The target was an Fe-S metabolism associated domain-containing protein from a Euryarchaeota archaeon.

Target sequence: MNEQLDAAIKEFMDLEDPMEKYELLFEYADELDELETSLWSDETRVSGCQSEVHILLNFSGNTGAHLRGAADAMIMQGLISLIAIALEGLHPKEVANFEPTFLETIGIQNSLTPSRSNGLRSLIRTIQDIGKMAI

Starting minibinder sequence: MNKYEKAIERLEEMKEKSQQSPIEFLEARFLLVKQLNDLIEETGSKIAKKLLKEAKATKVSQVDKLLKIMKKHEKEIKKYEALI

The two are predicted to dock like this:
């Protein structure tokens, strides 16, 4: 299945200190296949987010989903990175039904402000809609 | 505006409002350390090496100290750009 996601979940679960979880999240943010600022547009922007968040979700023939993204804050960029790991290789139908419950499991979602939680919800809905359109 | 500049703005805003956010501090320090490492790799700057040690020694309560290091880093980059 998704060994890379399982390994990431284990990394977070092995940490007890919330500050260490944030630093780990920043490490994941740095690994994101980043969508360069020159490629940002109204079409890549996730609406409903207070932060500036951009994604580009492509489905290559037989290789499935690949998510690129960027945000103006490391917390959101780290969340996008983890979601990109979870989405990698999925078919459009799977993306359309994507539910990232692992974010609650690793203990990050409880640390989000209401604004960031709403932004995350908007991001997930945008991803699901892209999956639906690609079916 | 890039993430580094945004992190400076967020820290300055929190300092002005006498607010503390360990998360904003950690983000700013992470970005600073990353950029200092890049500058050292590209230039060998001894000033950047000194700033890196100072940055890693900061604690989350030392927002003023971190901001001073971030601004010194900006000056060091400008010297390098002026030489090109």
């Amino acid at each position: 299945m998704n060994e890379q996601l399982d390994a990431a979940i284990k990394e977070f679960m092995d940490l007890e200190d919330p500050m260490e979880k944030y630093e780990l999240l920043f490490e994941y943010a740095d690994e994101l296949d980043e969508l360069e600022t020159s490629l940002w547009s109204d079409e890549t922007r996730v609406s409903g987010c207070q932060s500036e968040v951009h994604i580009l979700l492509n489905f290559s023939g037989n290789t499935g989903a690949h998510l690129r993204g960027a945000a103006d804050a490391m917390i959101m960029q780290g969340l996008i990175s983890l979601i990109a790991i979870a989405l990698e290789g999925l078919h459009p139908k799977e993306v359309a039904n994507f539910e990232p419950t692992f974010l609650e499991t690793i203990g990050i979602q409880n640390s989000l402000t209401p604004s960031r939680s709403n932004g995350l919800r908007s991001l997930i809905r945008t991803i699901q809609d892209i999956g639906k359109m690609a079916i | 505006m890039n993430k580094y500049e945004k992190a400076i703005e967020r820290l300055e805003e929190m300092k002005e409002k006498s607010q503390q956010s360990p998360i904003e501090f950690l983000e700013a320090r992470f970005l600073l350390v990353k950029q200092l490492n890049d500058l050292i790799e590209e230039t060998g700057s001894k000033i950047a090496k000194k700033l890196l040690k100072e940055a890693k020694a900061t604690k989350v309560s030392q927002v003023d100290k971190l901001l001073k290091i971030m601004k010194k880093h900006e000056k060091e980059i400008k010297k390098y750009e002026a030489l090109i």

All structures and binding outcomes described here were computed predictions, and none was measured in an experiment.

The first mutant carried S18G, in a binder loop, and all told it was predicted to bind the target more strongly. Neither serine nor glycine made steady contact there, although binder L26 gained packing against target E23. Glycine permits backbone angles that other residues resist and may have helped the following helix settle, but the contacts did not establish a cause. This mutant became the working design.

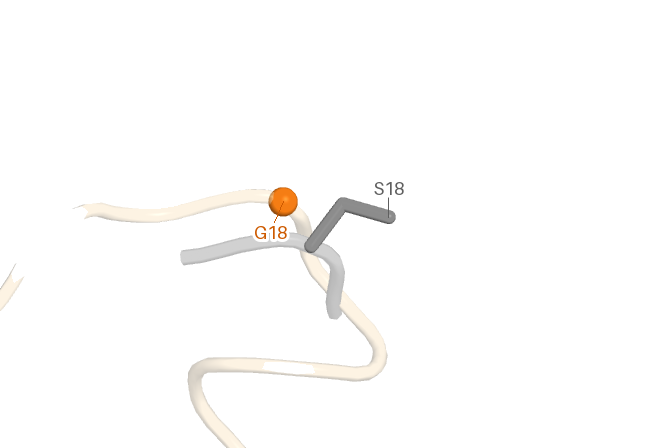
The S18G site, with the old side chain in gray and the new in orange; target residues, blue in these close-ups, are too distant to be drawn here. Throughout, dashed lines are the polar contacts of just the one model drawn; a bond that most other predictions lack is treated as absent in the text.

With R29Q in place in the binder's second helix, predicted binding fell sharply. Arginine had formed a salt bridge with target E23, whereas the glutamine mutant could not be placed on the target with confidence. Glutamine is shorter and uncharged, so lost reach or lost attraction to the acidic partner may have been responsible. R29 was retained.

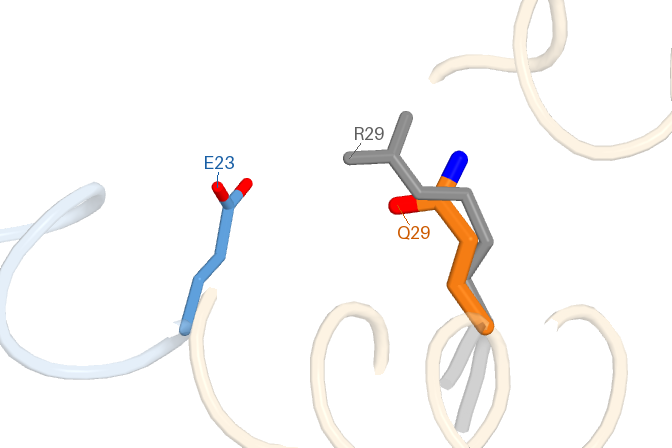
R29Q, shown with target E23.

When E27D was introduced in the same helix, the modelled complex was tighter. The binder's glutamate had packed against target F26 and M74 and hydrogen-bonded to the backbone of M74. Aspartate preserved this and added both packing and a backbone hydrogen bond to target I75. Nearby, binder I23 reached target S111, binder E24 met I75, and binder L26 traded target E23 for Y22. Being one methylene shorter apparently let the acid engage the target's backbone while its neighbors fitted more closely. The edit was carried forward.

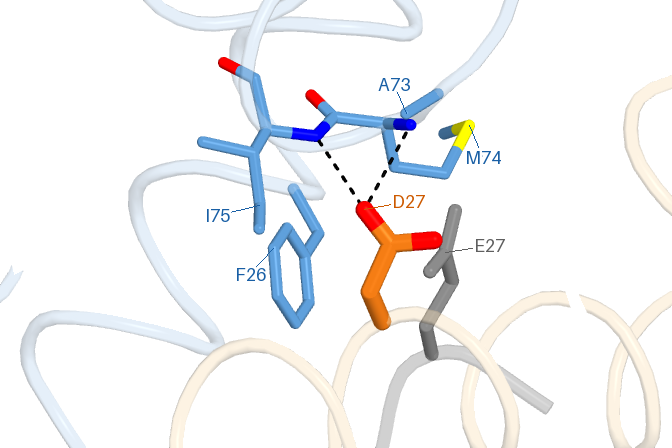
E27D, shown with target F26, A73, M74 and I75.

All told, the P22L mutant was expected to bind much more weakly. Proline, near the start of the binder's second helix, had rested on target M19. Leucine lay against target Y22 instead, and the binder adopted a different pose. The compact, rigid ring probably suited this end of the helix better than a larger, flexible side chain, and it stayed in the working design.

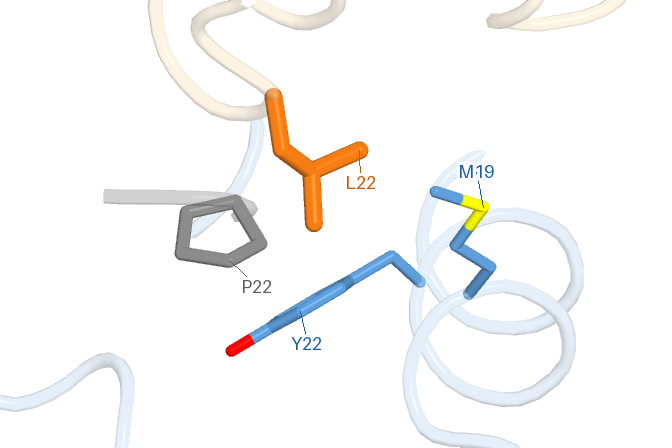
P22L, shown with target M19 and Y22.

With I23V in place one position along, computed binding dropped steeply. Isoleucine had packed against target Y22, I75 and S111, and valine, smaller by a methylene, no longer reached S111. Binder E24 also lost target I75, binder L26 lost Y22, and binder V60 lost M19. The spread of these losses suggested that the full bulk of isoleucine helped seat the surrounding surface. The edit was discarded.

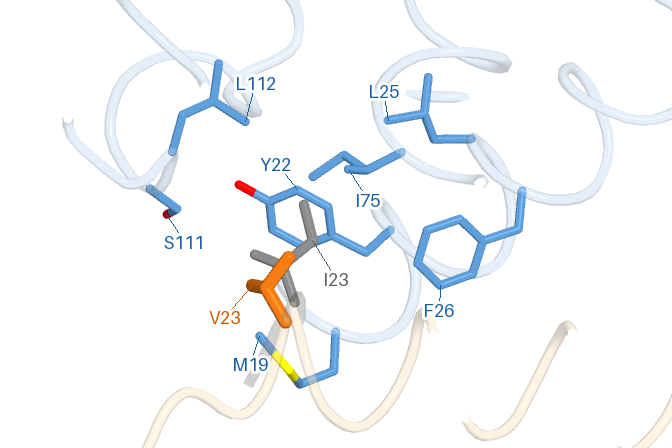
I23V, shown among target residues including Y22, I75 and S111.

When F30Y was introduced farther along the second helix, the predicted complex was tighter. The binder's phenylalanine had packed against target F26, E27 and M74. Tyrosine kept F26 and M74, exchanged E27 for target D30, and formed a hydrogen bond with that aspartate. The site appeared to suit a ring that could cover nonpolar surface while presenting a hydroxyl to the acidic edge. Y30 joined the working design.

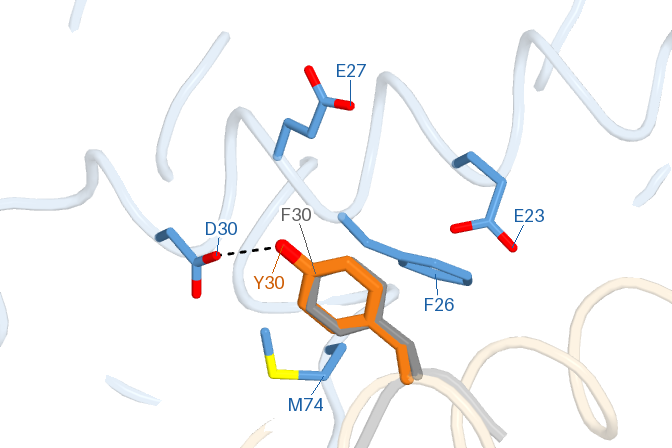
F30Y, shown with target E23, F26, E27, D30 and M74.

All told, the R29H mutant was predicted to bind far more weakly. The binder's salt bridge to target E23 disappeared, and histidine found no lasting contact in its place. Like glutamine, histidine is shorter than arginine, and it is mostly uncharged at neutral pH, so both results suggested a preference for a long, positive side chain. Arginine was kept.

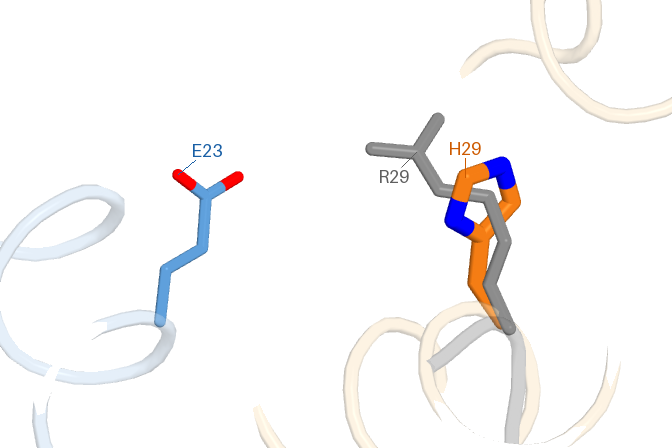
R29H, shown with target E23.

With K6Q in place in the binder's first helix, expected binding fell greatly. Lysine had only grazed target D72 in the working design, yet the glutamine mutant had no reliably modelled position on the target. A positive charge may have helped near this acidic loop even without close pairing, but so light a contact did not account for the size of the loss. K6 remained.

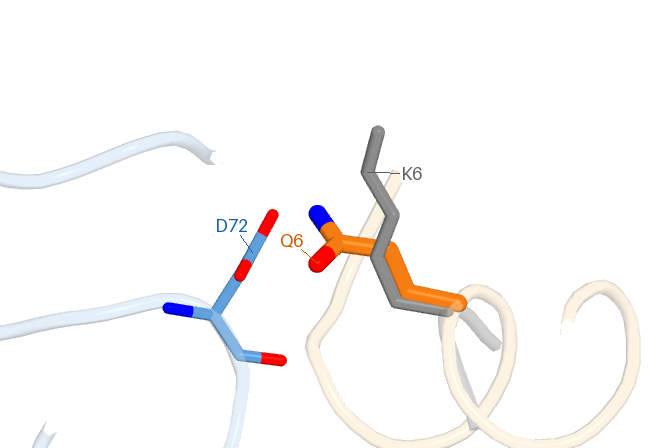
K6Q, with the mutant laid onto the earlier design's pose and shown with target D72.

When Y30M was introduced into the binder, the computed complex was much weaker. Methionine still packed against target F26 and M74 but gave up tyrosine's packing and hydrogen bond with target D30. The first helix also changed partners. Binder K3 lost its salt bridge to target E34 and its contact with Q77, while binder R10 lost a hydrogen bond to the backbone of D72. New contacts, including a salt bridge from binder K6 to target E52, did not compensate. A flexible, nonpolar chain seemed a poor substitute for the ring and its hydroxyl, and Y30 was retained.

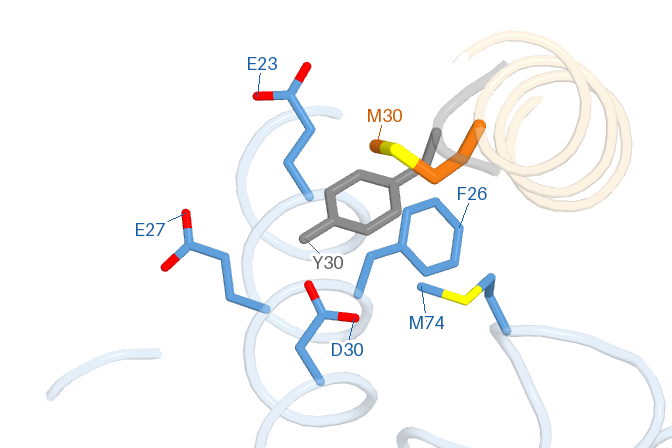
Y30M, shown with target E23, F26, E27, D30 and M74.

All told, the L26M mutant was modelled as binding more strongly. Leucine, in the binder's second helix, had packed against target M19, Y22 and F26. Methionine kept these and extended to E23, plausibly because its longer, unbranched chain could follow the surface of the target helix. Binder K3 gained target M74, and binder E24 gained T113.

The predicted gain came despite the loss of binder R10's hydrogen bond to the target D72 backbone, binder P22's contact with target M19, and binder R29's salt bridge to target E23. That bridge was evidently dispensable in this setting and may not have been the whole reason for the earlier preference for arginine. M26 was carried forward.

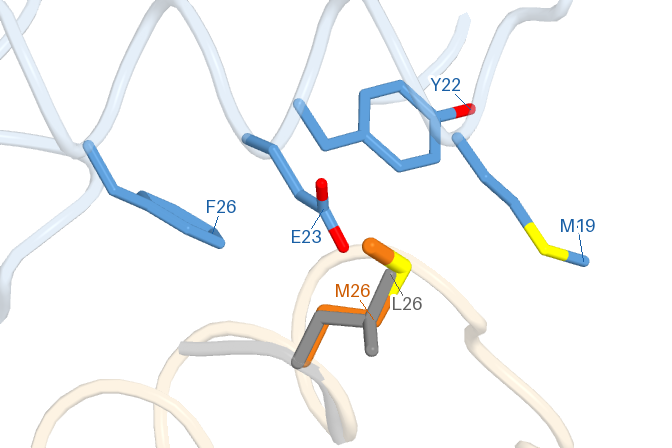
L26M, shown with target M19, Y22, E23 and F26.

With S21N in place in the loop before the binder's second helix, predicted binding fell markedly. Both residues merely brushed target T113, so the direct contact explained little. However, binder I23 lost target S111 and binder E24 lost I75 and T113, although binder P22 regained M19. Serine often caps the start of a helix, and asparagine may have altered that geometry enough to displace its neighbors. The edit was dropped.

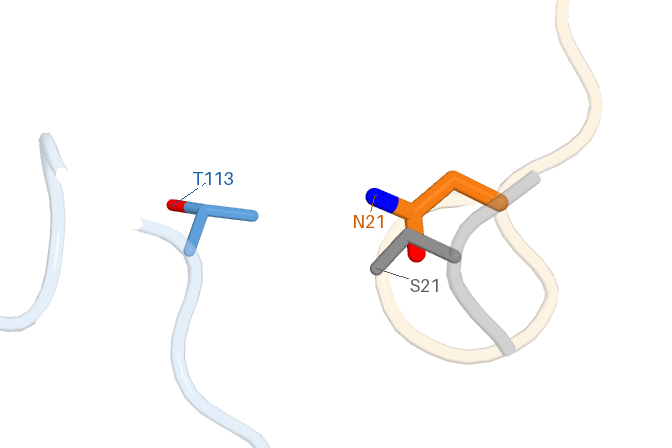
S21N, shown with target T113.

When L39F was introduced late in the binder's second helix, the modelled complex was essentially no different. Neither side chain made sustained contact with the target, so the aromatic ring presumably had nothing to add to the interface. The working design kept leucine.

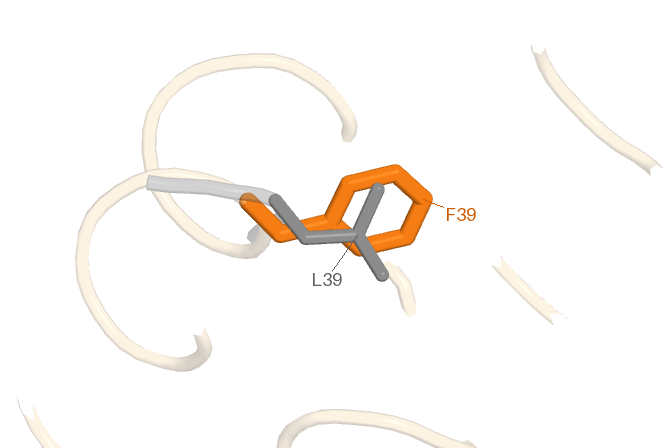
The L39F site, with no target residue close enough to be drawn.

All told, the I69L mutant was expected to bind about as well as the working design. This position in the binder's fourth helix had no steady target partner before or after the edit, and the two residues have the same size and similar hydrophobicity. The edit was not adopted.

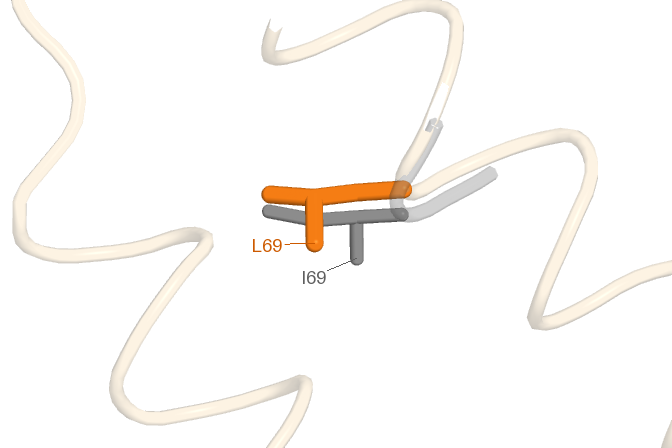
The I69L site, with no target residue near enough to be shown.

With E24Y in place in the binder's second helix, computed binding fell sharply. Glutamate had packed against target I75 and T113 and formed a salt bridge with R116. With tyrosine, no trustworthy arrangement of the complex emerged. The edit removed the negative charge and added a bulky ring, either of which could have disrupted this site. E24 was retained.

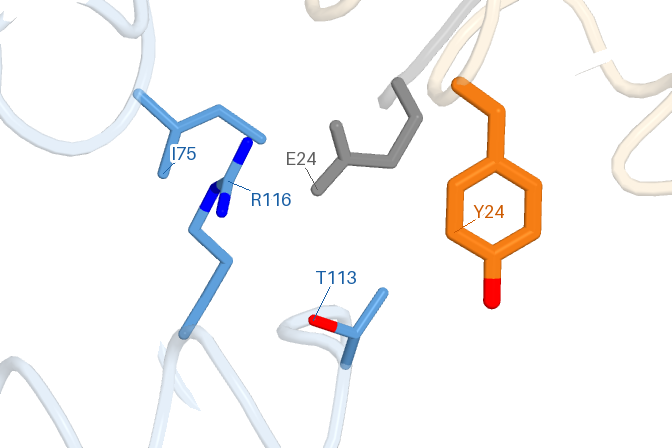
E24Y, shown with target I75, T113 and R116.

When D27E was introduced, restoring the binder's original residue, the predicted complex was weaker. This time glutamate kept the packing and the backbone hydrogen bonds to target M74 and I75, and even added contact with A73 and a salt bridge to R116. The first helix adjusted, with binder R10 pairing with target D72, while binder Y30 lost its packing against target D30. The added contacts therefore did not explain the outcome, but the two comparisons at this position agreed in favoring the shorter acid. D27 stayed.

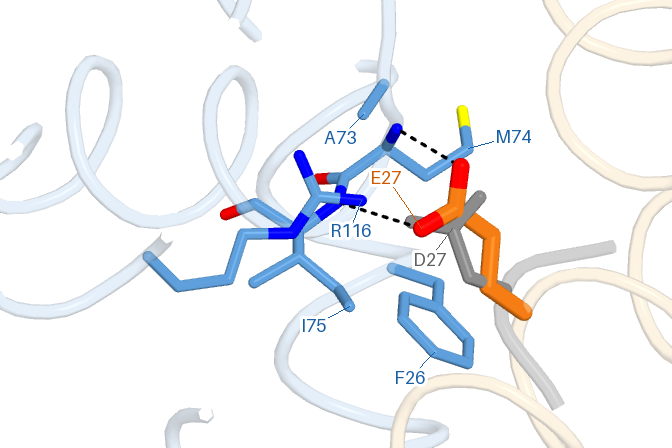
D27E, shown with target F26, A73, M74, I75 and R116.

All told, the E24D mutant was predicted to bind much more weakly. Aspartate preserved the salt bridge to target R116 but lost the packing against I75 and T113. Binder I23 also lost target S111, while binder P22 regained M19. Charge alone was apparently insufficient, and glutamate's extra methylene seemed necessary to fill the site. The shortening that had helped at binder position 27 thus did not transfer to position 24, and the edit was discarded.

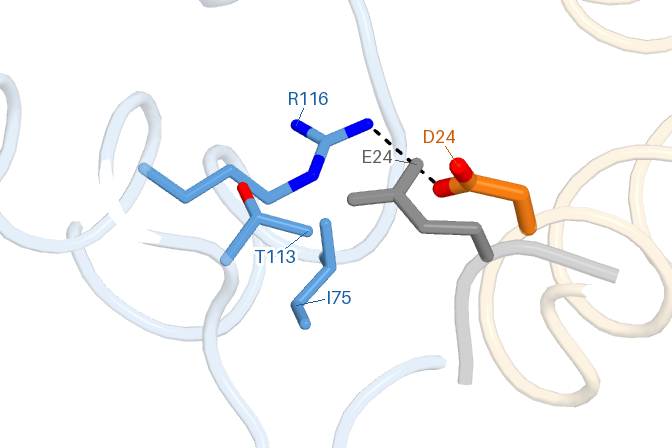
E24D, shown with target I75, T113 and R116.

With Y30N in place in the binder, modelled binding fell. Asparagine still touched target F26 and M74, but it lost target D30 and hydrogen-bonded to E23 instead. Binder K3 lost its salt bridge to target E34, its hydrogen bond to the A71 backbone and its packing on M74, although binder K6 gained salt bridges to target E52 and D72. As with methionine, removing the ring coincided with a rearrangement of the first helix's contacts, suggesting that tyrosine helped position the binder. Y30 was kept.

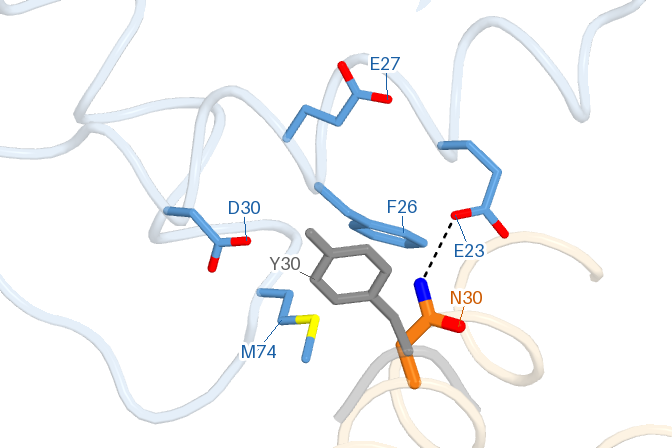
Y30N, shown with target E23, F26, E27, D30 and M74.

The best design overall was the S18G/L26M/E27D/F30Y mutant. It had a confidently modelled interface and was predicted to bind far more strongly than the starting design.

Final sequence: MNKYEKAIERLEEMKEKGQQSPIEFMDARYLLVKQLNDLIEETGSKIAKKLLKEAKATKVSQVDKLLKIMKKHEKEIKKYEALI

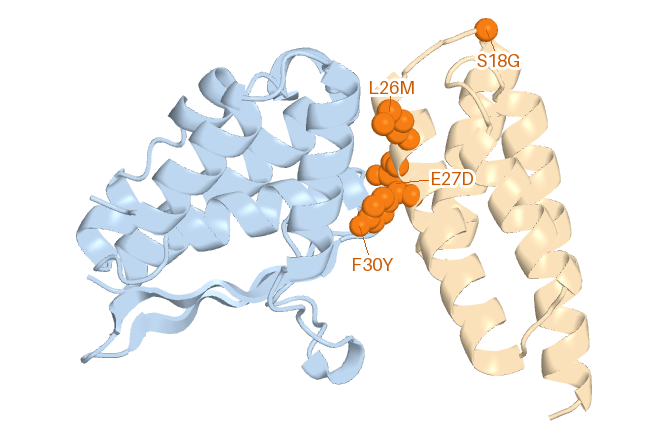
The whole final complex, with the target in pale blue, the binder in pale orange and the side chains that differ from the start as orange spheres.

The predictions favored a binder whose second helix covered the target's nonpolar M19, Y22, F26, M74 and I75 while satisfying the polar groups beside them. On that helix, position 23 called for the full bulk of isoleucine and position 26 for the reach of methionine. Position 30 favored tyrosine, with its ring on target F26 and M74 and its hydroxyl toward target D30. The acids needed different lengths: glutamate at binder position 24 to pack on target I75 and T113 while pairing with R116, and aspartate at 27 to meet the backbone of target M74 and I75. Around this center, binder K3 and K34 paired with target E34 and D30, respectively, and binder V60 rested on target M19, although these positions were never varied.

The predictions also favored glycine at binder position 18 and disfavored the replacements tried for binder S21, P22, K6 and R29, even though these residues ended with little or no direct contact. The other changes to avoid were shrinking binder I23, shortening E24 or making it aromatic, lengthening D27, and removing the ring of Y30. Hydrophobic exchanges away from the interface, at binder positions 39 and 69, offered no predicted benefit.